The binder covers an exposed strand edge on the NETI motif-containing protein from Bacillaceae, a surface with charged side chains at both ends and a hydrophobic stretch between them. The binder's second strand pairs with this edge through backbone hydrogen bonds, while its first helix lies across the neighbouring side chains.

Target sequence: MGKKKKRFTVEEGQSIDEVLAQMKEEGYQPVRRVEEPIFQERMEGGEKKVDPVGRQIIFDAVKTE

Starting binder: NDDEVASAAERAIVRYTLEVLAEPDPEVHERVRGRRTVRALMRALGRAYGDRARSARSARRLRAMAASPRNSRVKVEIPSFTITFTLLRPQ

This is the structural model for those sequences.
Amino acid sequence: MGKKKKRFTVEEGQSIDEVLAQMKEEGYQPVRRVEEPIFQERMEGGEKKVDPVGRQIIFDAVKTE
Amino acid sequence: NDDEVASAAERAIVRYTLEVLAEPDPEVHERVRGRRTVRALMRALGRAYGDRARSARSARRLRAMAASPRNSRVKVEIPSFTITFTLLRPQ
Repeated sequence: MGKKKKRFTVEEGQSIDEVLAQMKEEGYQPVRRVEEPIFQERMEGGEKKVDPVGRQIIFDAVKTE
Repeated sequence: NDDEVASAAERAIVRYTLEVLAEPDPEVHERVRGRRTVRALMRALGRAYGDRARSARSARRLRAMAASPRNSRVKVEIPSFTITFTLLRPQ
């Protein structure tokens, strides 16, 4: 088996630091950060707006050896 | 109209990226790659959405996104940091 990789997602209610600490406890080191913001189109006063409505943060990590 | 949606999406993307990179968690960004990664991502965003020539290219991409009836994604990427923007269309 090659070097293990794992994706860690920052869940609602978690801080980034909590997920990084969990990663370290499991023996993983982050090598890439992915931000996935979600925006939604809405109408306000006859004008179209685009607002943030969600955010997902994901770390690609590799097992330290 | 599509131009209005595209313009609003551009502003939201730029604002989001700047807020993430410039403010509350610079230490977190530096943990992954460091200050060079943050600066590189801001530079790539500037090329995609801030330069006049690149603004025209970005406007075509955003216009295509705004014309789609489906949810759309736009990616800003460097080796160690990716931001993928998803736009949810009205039902």

All structures and binding effects here are computed, and none is measured. Every mutation is in the binder, and each variant is compared with the current lead, the best design so far.

Q: Binder Arg89, in the loop after the second strand, forms a salt bridge with target Glu41 but lies near the positive target Lys48. Would R89K be a gain or a loss for binding?

A: A predicted gain, and the variant becomes the current lead. Lys89 keeps the salt bridge and also rests against Glu41. Binder Leu87 gains contact with Glu41 and binder Leu88 a backbone hydrogen bond to target Gln40, although binder Glu4 loses its bond to Lys48. Lysine may supply the charge with less repulsion from Lys48.

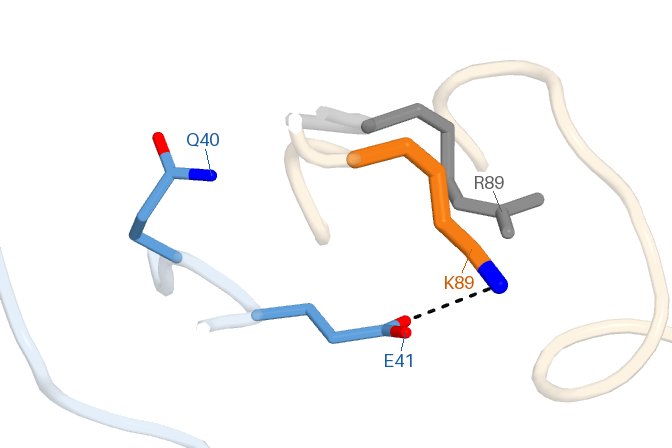
R89K is shown with the old side chain in gray, the new one in orange, and target Gln40 and Glu41 in blue. Only one of the repeated predictions is pictured each time, with dashes for its possible hydrogen bonds; the text goes by what most predictions agree on, which may be fewer bonds.

Q: Binder Lys89 now pairs with target Glu41. Is K89F likely to hurt the interaction?

A: Yes, it likely hurts a great deal. No reliable bound arrangement emerges. Phenylalanine cannot form a salt bridge, which may be the reason.

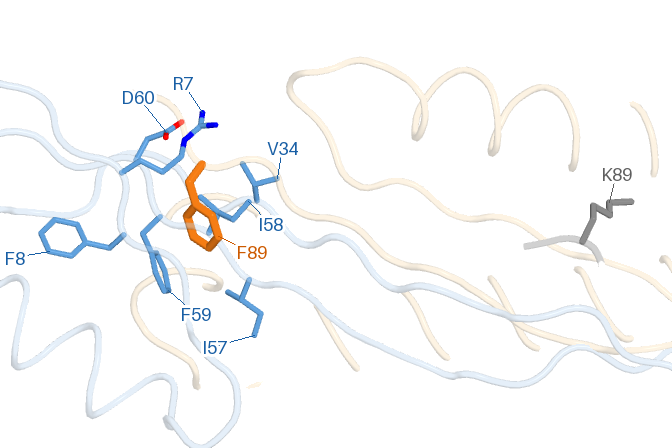
K89F is overlaid on the earlier pose, with target residues including Arg7, Val34 and Phe59.

Q: Binder Phe85, in the second strand, lies against target Pro37 and Phe39. How is binding affected by F85E?

A: Very negatively, in the prediction, and the binder cannot be placed with confidence. Putting a charge against two nonpolar rings probably sacrifices packing and strips water from the carboxylate without compensation.

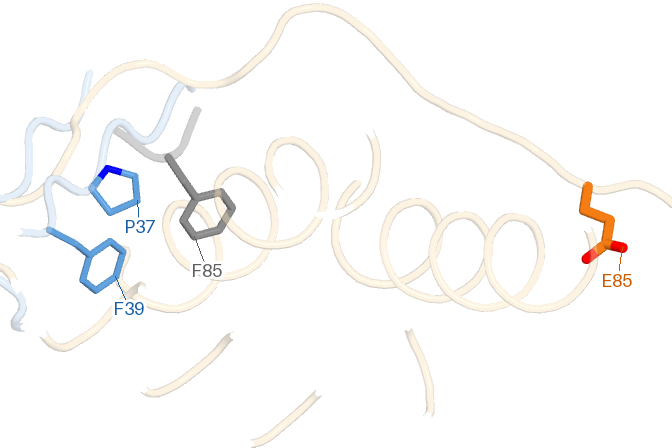
F85E is overlaid on the earlier pose beside target Pro37 and Phe39.

Q: Binder Glu4, in the opening loop, only grazes target Glu47 and Lys48. Does the E4A variant bind more tightly than the current lead?

A: No, predicted binding is weaker. Ala4 makes no lasting contact, and binder Leu87 loses touch with target Val50. The faint contacts of Glu4 do not readily explain this.

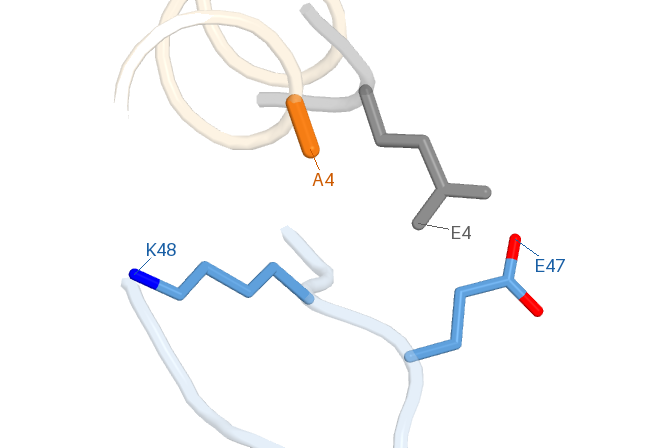
E4A is shown with target Glu47 and Lys48.

Q: Binder Glu23, in the first helix, forms salt bridges with target Arg33 and Arg55, close to the like charge of target Glu35. Would E23Y be a gain or a loss?

A: A predicted loss. Tyr23 reaches target Ile16, but that packing apparently does not repay the lost salt bridges.

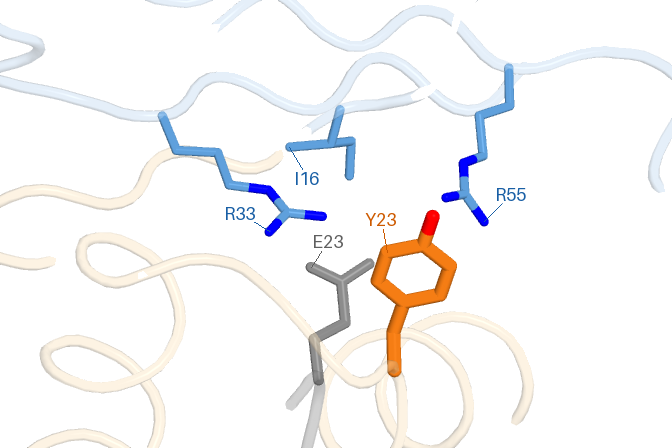
E23Y is shown with target Ile16, Arg33 and Arg55.

Q: Binder Lys89 meets target Glu41 through both packing and charge. Is K89Y likely to hurt the interaction?

A: Yes, severely, by prediction. The complex has no dependable pose, suggesting that a ring with a hydroxyl cannot stand in for a positive charge.

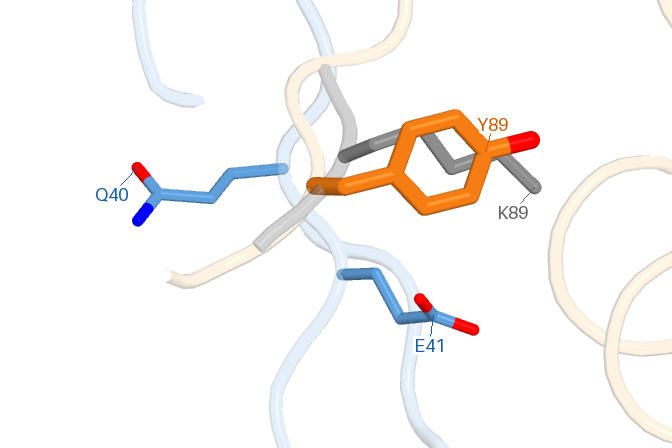
K89Y is shown with target Gln40 and Glu41.

Q: Binder Glu23 pairs with target Arg33 and Arg55, while binder Thr82, Thr84 and Thr86 make backbone bonds along the target strand. Thr82 also hydrogen-bonds to target Arg32 and touches target Val34, and Thr86 touches target Ile38. How is binding affected by E23D, T82Y, T84H and T86I together?

A: Very negatively, as computed, with no trustworthy pose to inspect. Three bulkier side chains may disturb the strand pairing, but no single mutation can be blamed.

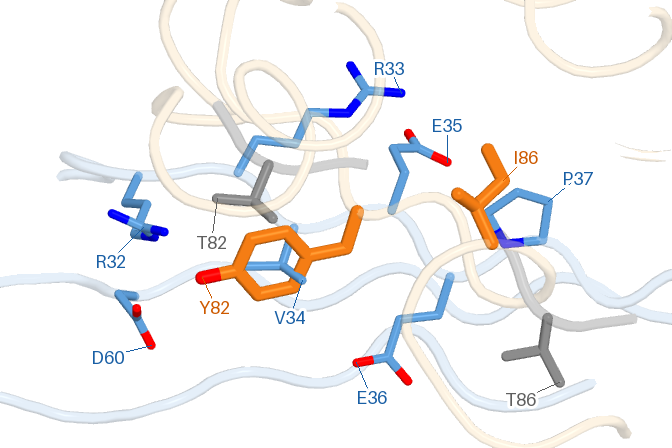
T82Y and T86I are overlaid on the earlier pose, with target Arg32 through Pro37 and Asp60.

Q: Binder Phe81 begins the second strand and leans on target Arg33 and Glu35. Does the F81Y variant bind more tightly than the current lead?

A: No, modelled binding is weaker. The binder's placement becomes uncertain, so contacts cannot show why an added hydroxyl matters.

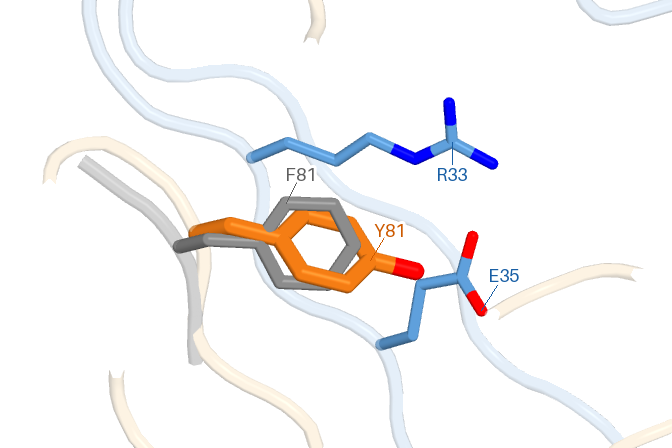
F81Y is shown with target Arg33 and Glu35.

Q: Would K89N, which replaces the binder's salt-bridge partner for target Glu41 with a small amide, be a gain or a loss?

A: A large predicted loss, without a well-defined complex. Asparagine fares as poorly as the aromatic residues, which points to missing charge more than excess bulk.

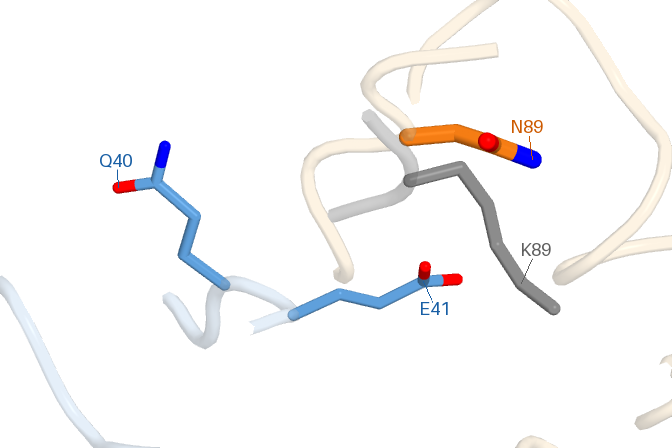
K89N is shown with target Gln40 and Glu41.

Q: The ring of binder Phe81 rests on target Arg33 and Glu35. Is F81T likely to hurt the interaction?

A: No, it is predicted to help, and the variant becomes the current lead. Thr81 only brushes Arg33. Binder Glu23 and Glu77 lose salt bridges to target Arg55 and Arg32, respectively, and binder Val28 parts from target Leu20. These losses do not explain the gain, though a β-branched residue may suit the strand.

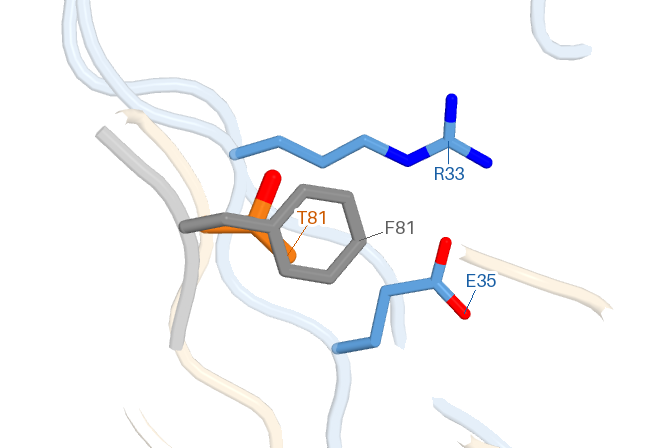
F81T is shown with target Arg33 and Glu35.

Q: Binder Pro24, in the first helix, has no persistent contact with the target. How is binding affected by P24A?

A: Positively, in the prediction, so the mutation is kept. Ala24 has no persistent contact either, but binder Thr82 picks up packing against target Val34. The benefit may be indirect, since alanine restores a backbone NH and generally favors a helix.

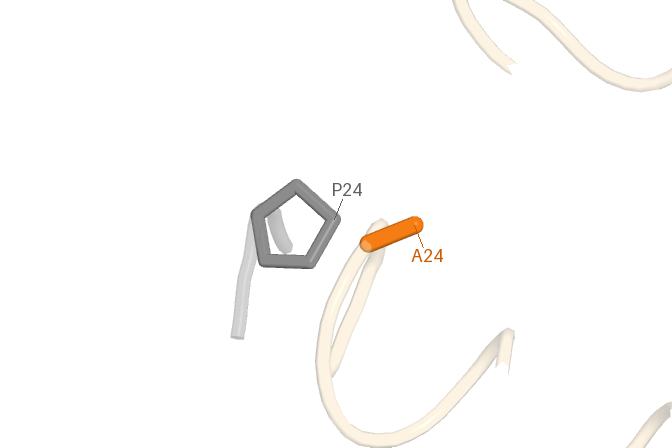
P24A is shown with no target residue close enough to draw.

Q: Binder Glu23 now pairs with target Arg33 and remains near target Glu35. Does the E23D variant bind more tightly than the current lead?

A: No, predicted binding is essentially unchanged, and the current lead stays. Asp23 keeps the salt bridge and is no longer close to Glu35, so either acid seems adequate here.

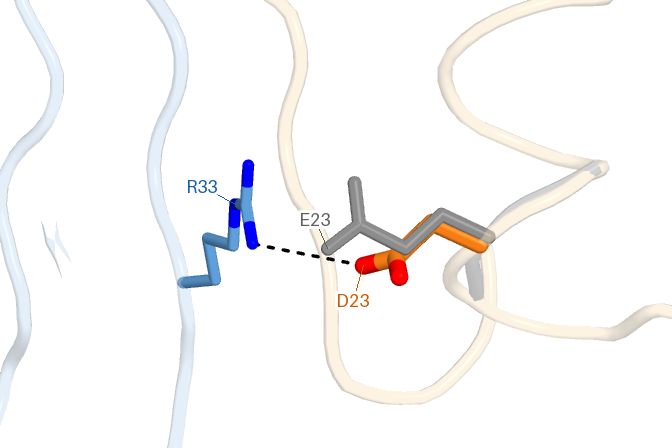
E23D is shown with target Arg33.

Q: Binder Lys89 still sits against target Glu41 in a salt bridge. Would the reversal K89R be a gain or a loss?

A: A predicted loss. Arg89 keeps both contacts, but binder Leu88 loses its backbone bond to target Gln40. That bond arrived with lysine, suggesting that lysine lets the adjacent backbone settle better.

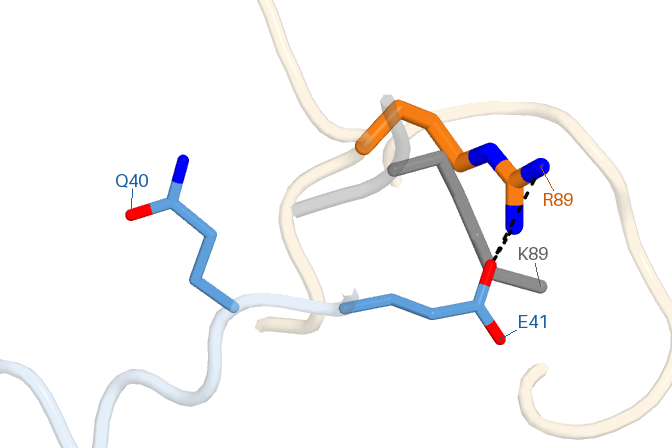
K89R is shown with target Gln40 and Glu41.

Q: Binder Ala66, in the fourth helix, has only glancing contact with target Glu41. Is A66R likely to hurt the interaction?

A: Yes, the expected harm is large. Arg66 grazes target Lys48, binder Arg73 loses a salt bridge to target Glu36, and binder Thr82 loses its packing with target Val34. Added bulk or charge repulsion may shift the fit.

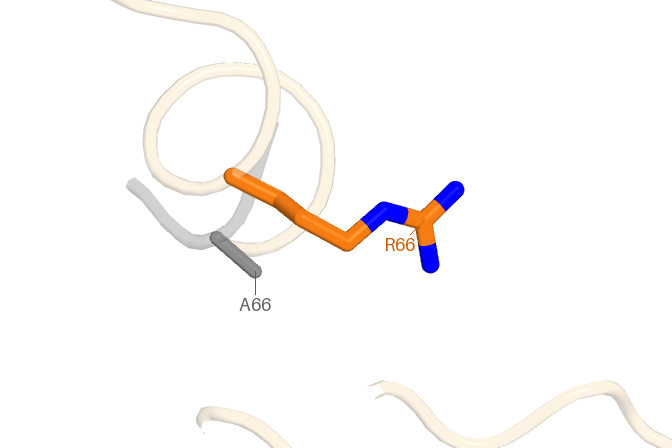
A66R is shown with no target residue close enough to draw.

Q: Binder Glu23 pairs with target Arg33, while binder Ser80, Thr81 and Thr84 make backbone hydrogen bonds to target Arg33, Arg32 and Glu35, respectively. How is binding affected by E23D, S80N, T81I and T84I together?

A: Positively, as modelled, and all four enter the current lead. Those interactions persist, and Ile84 adds packing against target Glu36, which loses its salt bridge to binder Arg73. Binder Val20 and Ile83 now touch Glu35, and binder Ala24 touches Arg33. Broader packing may explain the gain. E23D alone is neutral, and the other contributions cannot be separated.

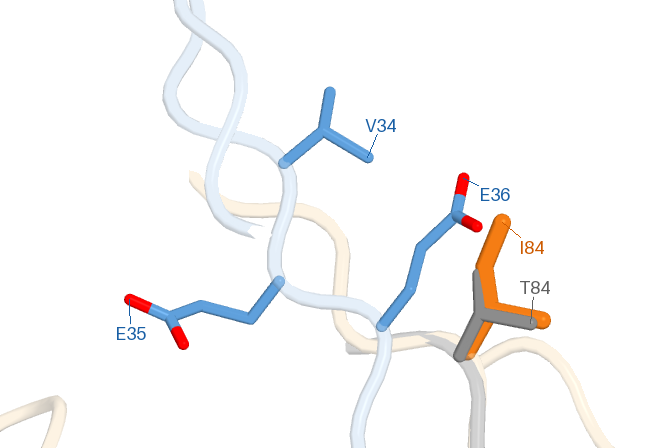
T84I is shown with target Val34, Glu35 and Glu36.

Q: Binder Leu87, in the second strand, nestles against target Phe39. Does the L87Q variant bind more tightly than the current lead?

A: No, predicted binding is far weaker. Gln87 holds no stable contact, and binder Tyr16 loses its hold on target Arg55 and its packing with target Glu35. New contacts elsewhere do not compensate. A polar amide is probably a poor partner for the Phe39 ring.

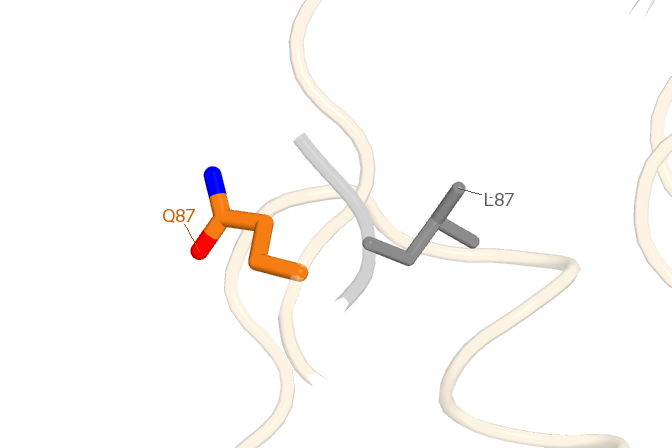
L87Q is shown with the old binder overlaid on the new pose and no target residue close enough to draw.

Q: Binder Asp23 pairs with target Arg33, and binder Thr82 hydrogen-bonds to target Arg32 and touches target Val34. Binder Leu88 covers target Ile38 and Gln40, and binder Pro90 meets target Glu41. Would D23I, T82M, L88V and P90T together be a gain or a loss?

A: A large predicted loss. Ile23 loses the salt bridge, Met82 trades the Arg32 hydrogen bond for packing, and Val88 no longer reaches Ile38. The strands stay paired and Thr90 adds hydrogen bonds to Glu41, so lost side-chain contacts may be responsible, though no mutation is isolated.

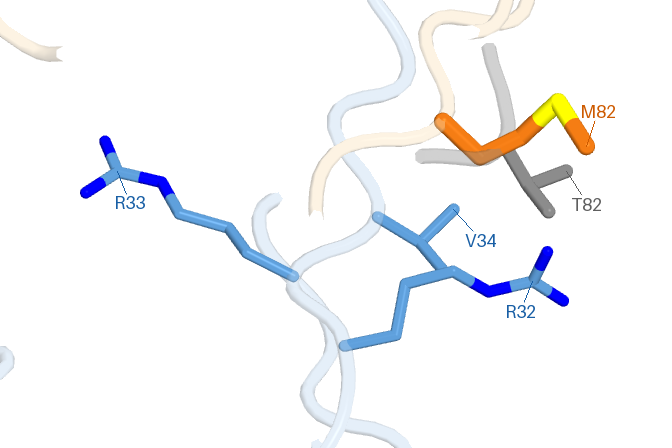
T82M is shown with target Arg32, Arg33 and Val34.

Q: Besides covering target Ile38 and Gln40, binder Leu88 makes backbone bonds with target Phe39 and Glu41. Is L88F likely to hurt the interaction?

A: Yes, it is predicted to hurt greatly. Phe88 keeps the same partners, so the contacts do not explain the result. The rigid ring may simply fit less well.

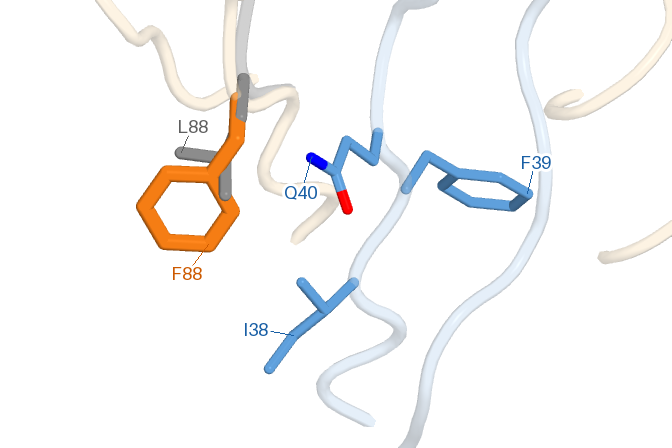
L88F is shown with target Ile38, Phe39 and Gln40.

Q: Binder Asp23 and Ala24 both contact target Arg33, while binder Thr86 and Leu87 lie against target Ile38 and Phe39, respectively. How is binding affected by D23E, A24D, T86A and L87I together?

A: Very negatively, in the prediction. Asp24 takes over the Arg33 salt bridge as Glu23 disengages, Ala86 keeps the old contacts, and Ile87 touches Phe39 and target Glu41. Binder Ala12 parts from target Val50, and binder Tyr16 loses packing with target Glu35 and a hydrogen bond to target Arg55. The first helix may sit less well, but the cause cannot be assigned to one mutation.

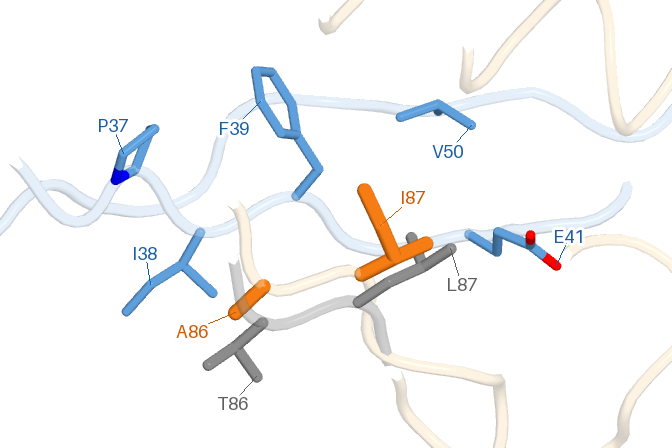
T86A and L87I are shown with target Pro37, Ile38, Phe39, Glu41 and Val50.

The best design overall carries E23D, P24A, S80N, F81I, T84I and R89K. It is predicted to bind far better than the starting binder, with a confidently modelled interface.

Final binder: NDDEVASAAERAIVRYTLEVLADADPEVHERVRGRRTVRALMRALGRAYGDRARSARSARRLRAMAASPRNSRVKVEIPNITIIFTLLKPQ

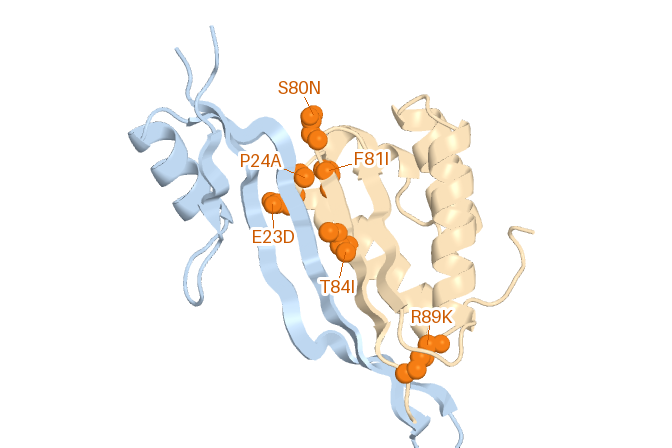
The final complex is shown with the target in pale blue, the binder in pale orange, and side chains that differ from the start as orange spheres.

For this target, the predictions favor a binder strand whose positions 82, 84, 86 and 88 pair with the target backbone from Arg33 to Glu41. Binder Phe85 and Leu87 supply nonpolar cover for target Pro37 and Phe39, and binder Leu88 lies over target Ile38. From the binder's first helix, Ala12 meets target Phe39 and Val50, while Tyr16 hydrogen-bonds to target Glu35 and Arg55.

At the ends of the site, the predictions favor complementary charges: an acid at binder position 23 for target Arg33, and lysine ahead of arginine at 89 for target Glu41. They also favor alanine over proline at 24 and a β-branched residue over an aromatic one at 81, while Asn80, Ile81 and Ile84 are supported only as part of a group. They disfavor an uncharged residue at 89, polar replacements at 85 or 87, phenylalanine at 88, arginine at 66 and alanine at 4.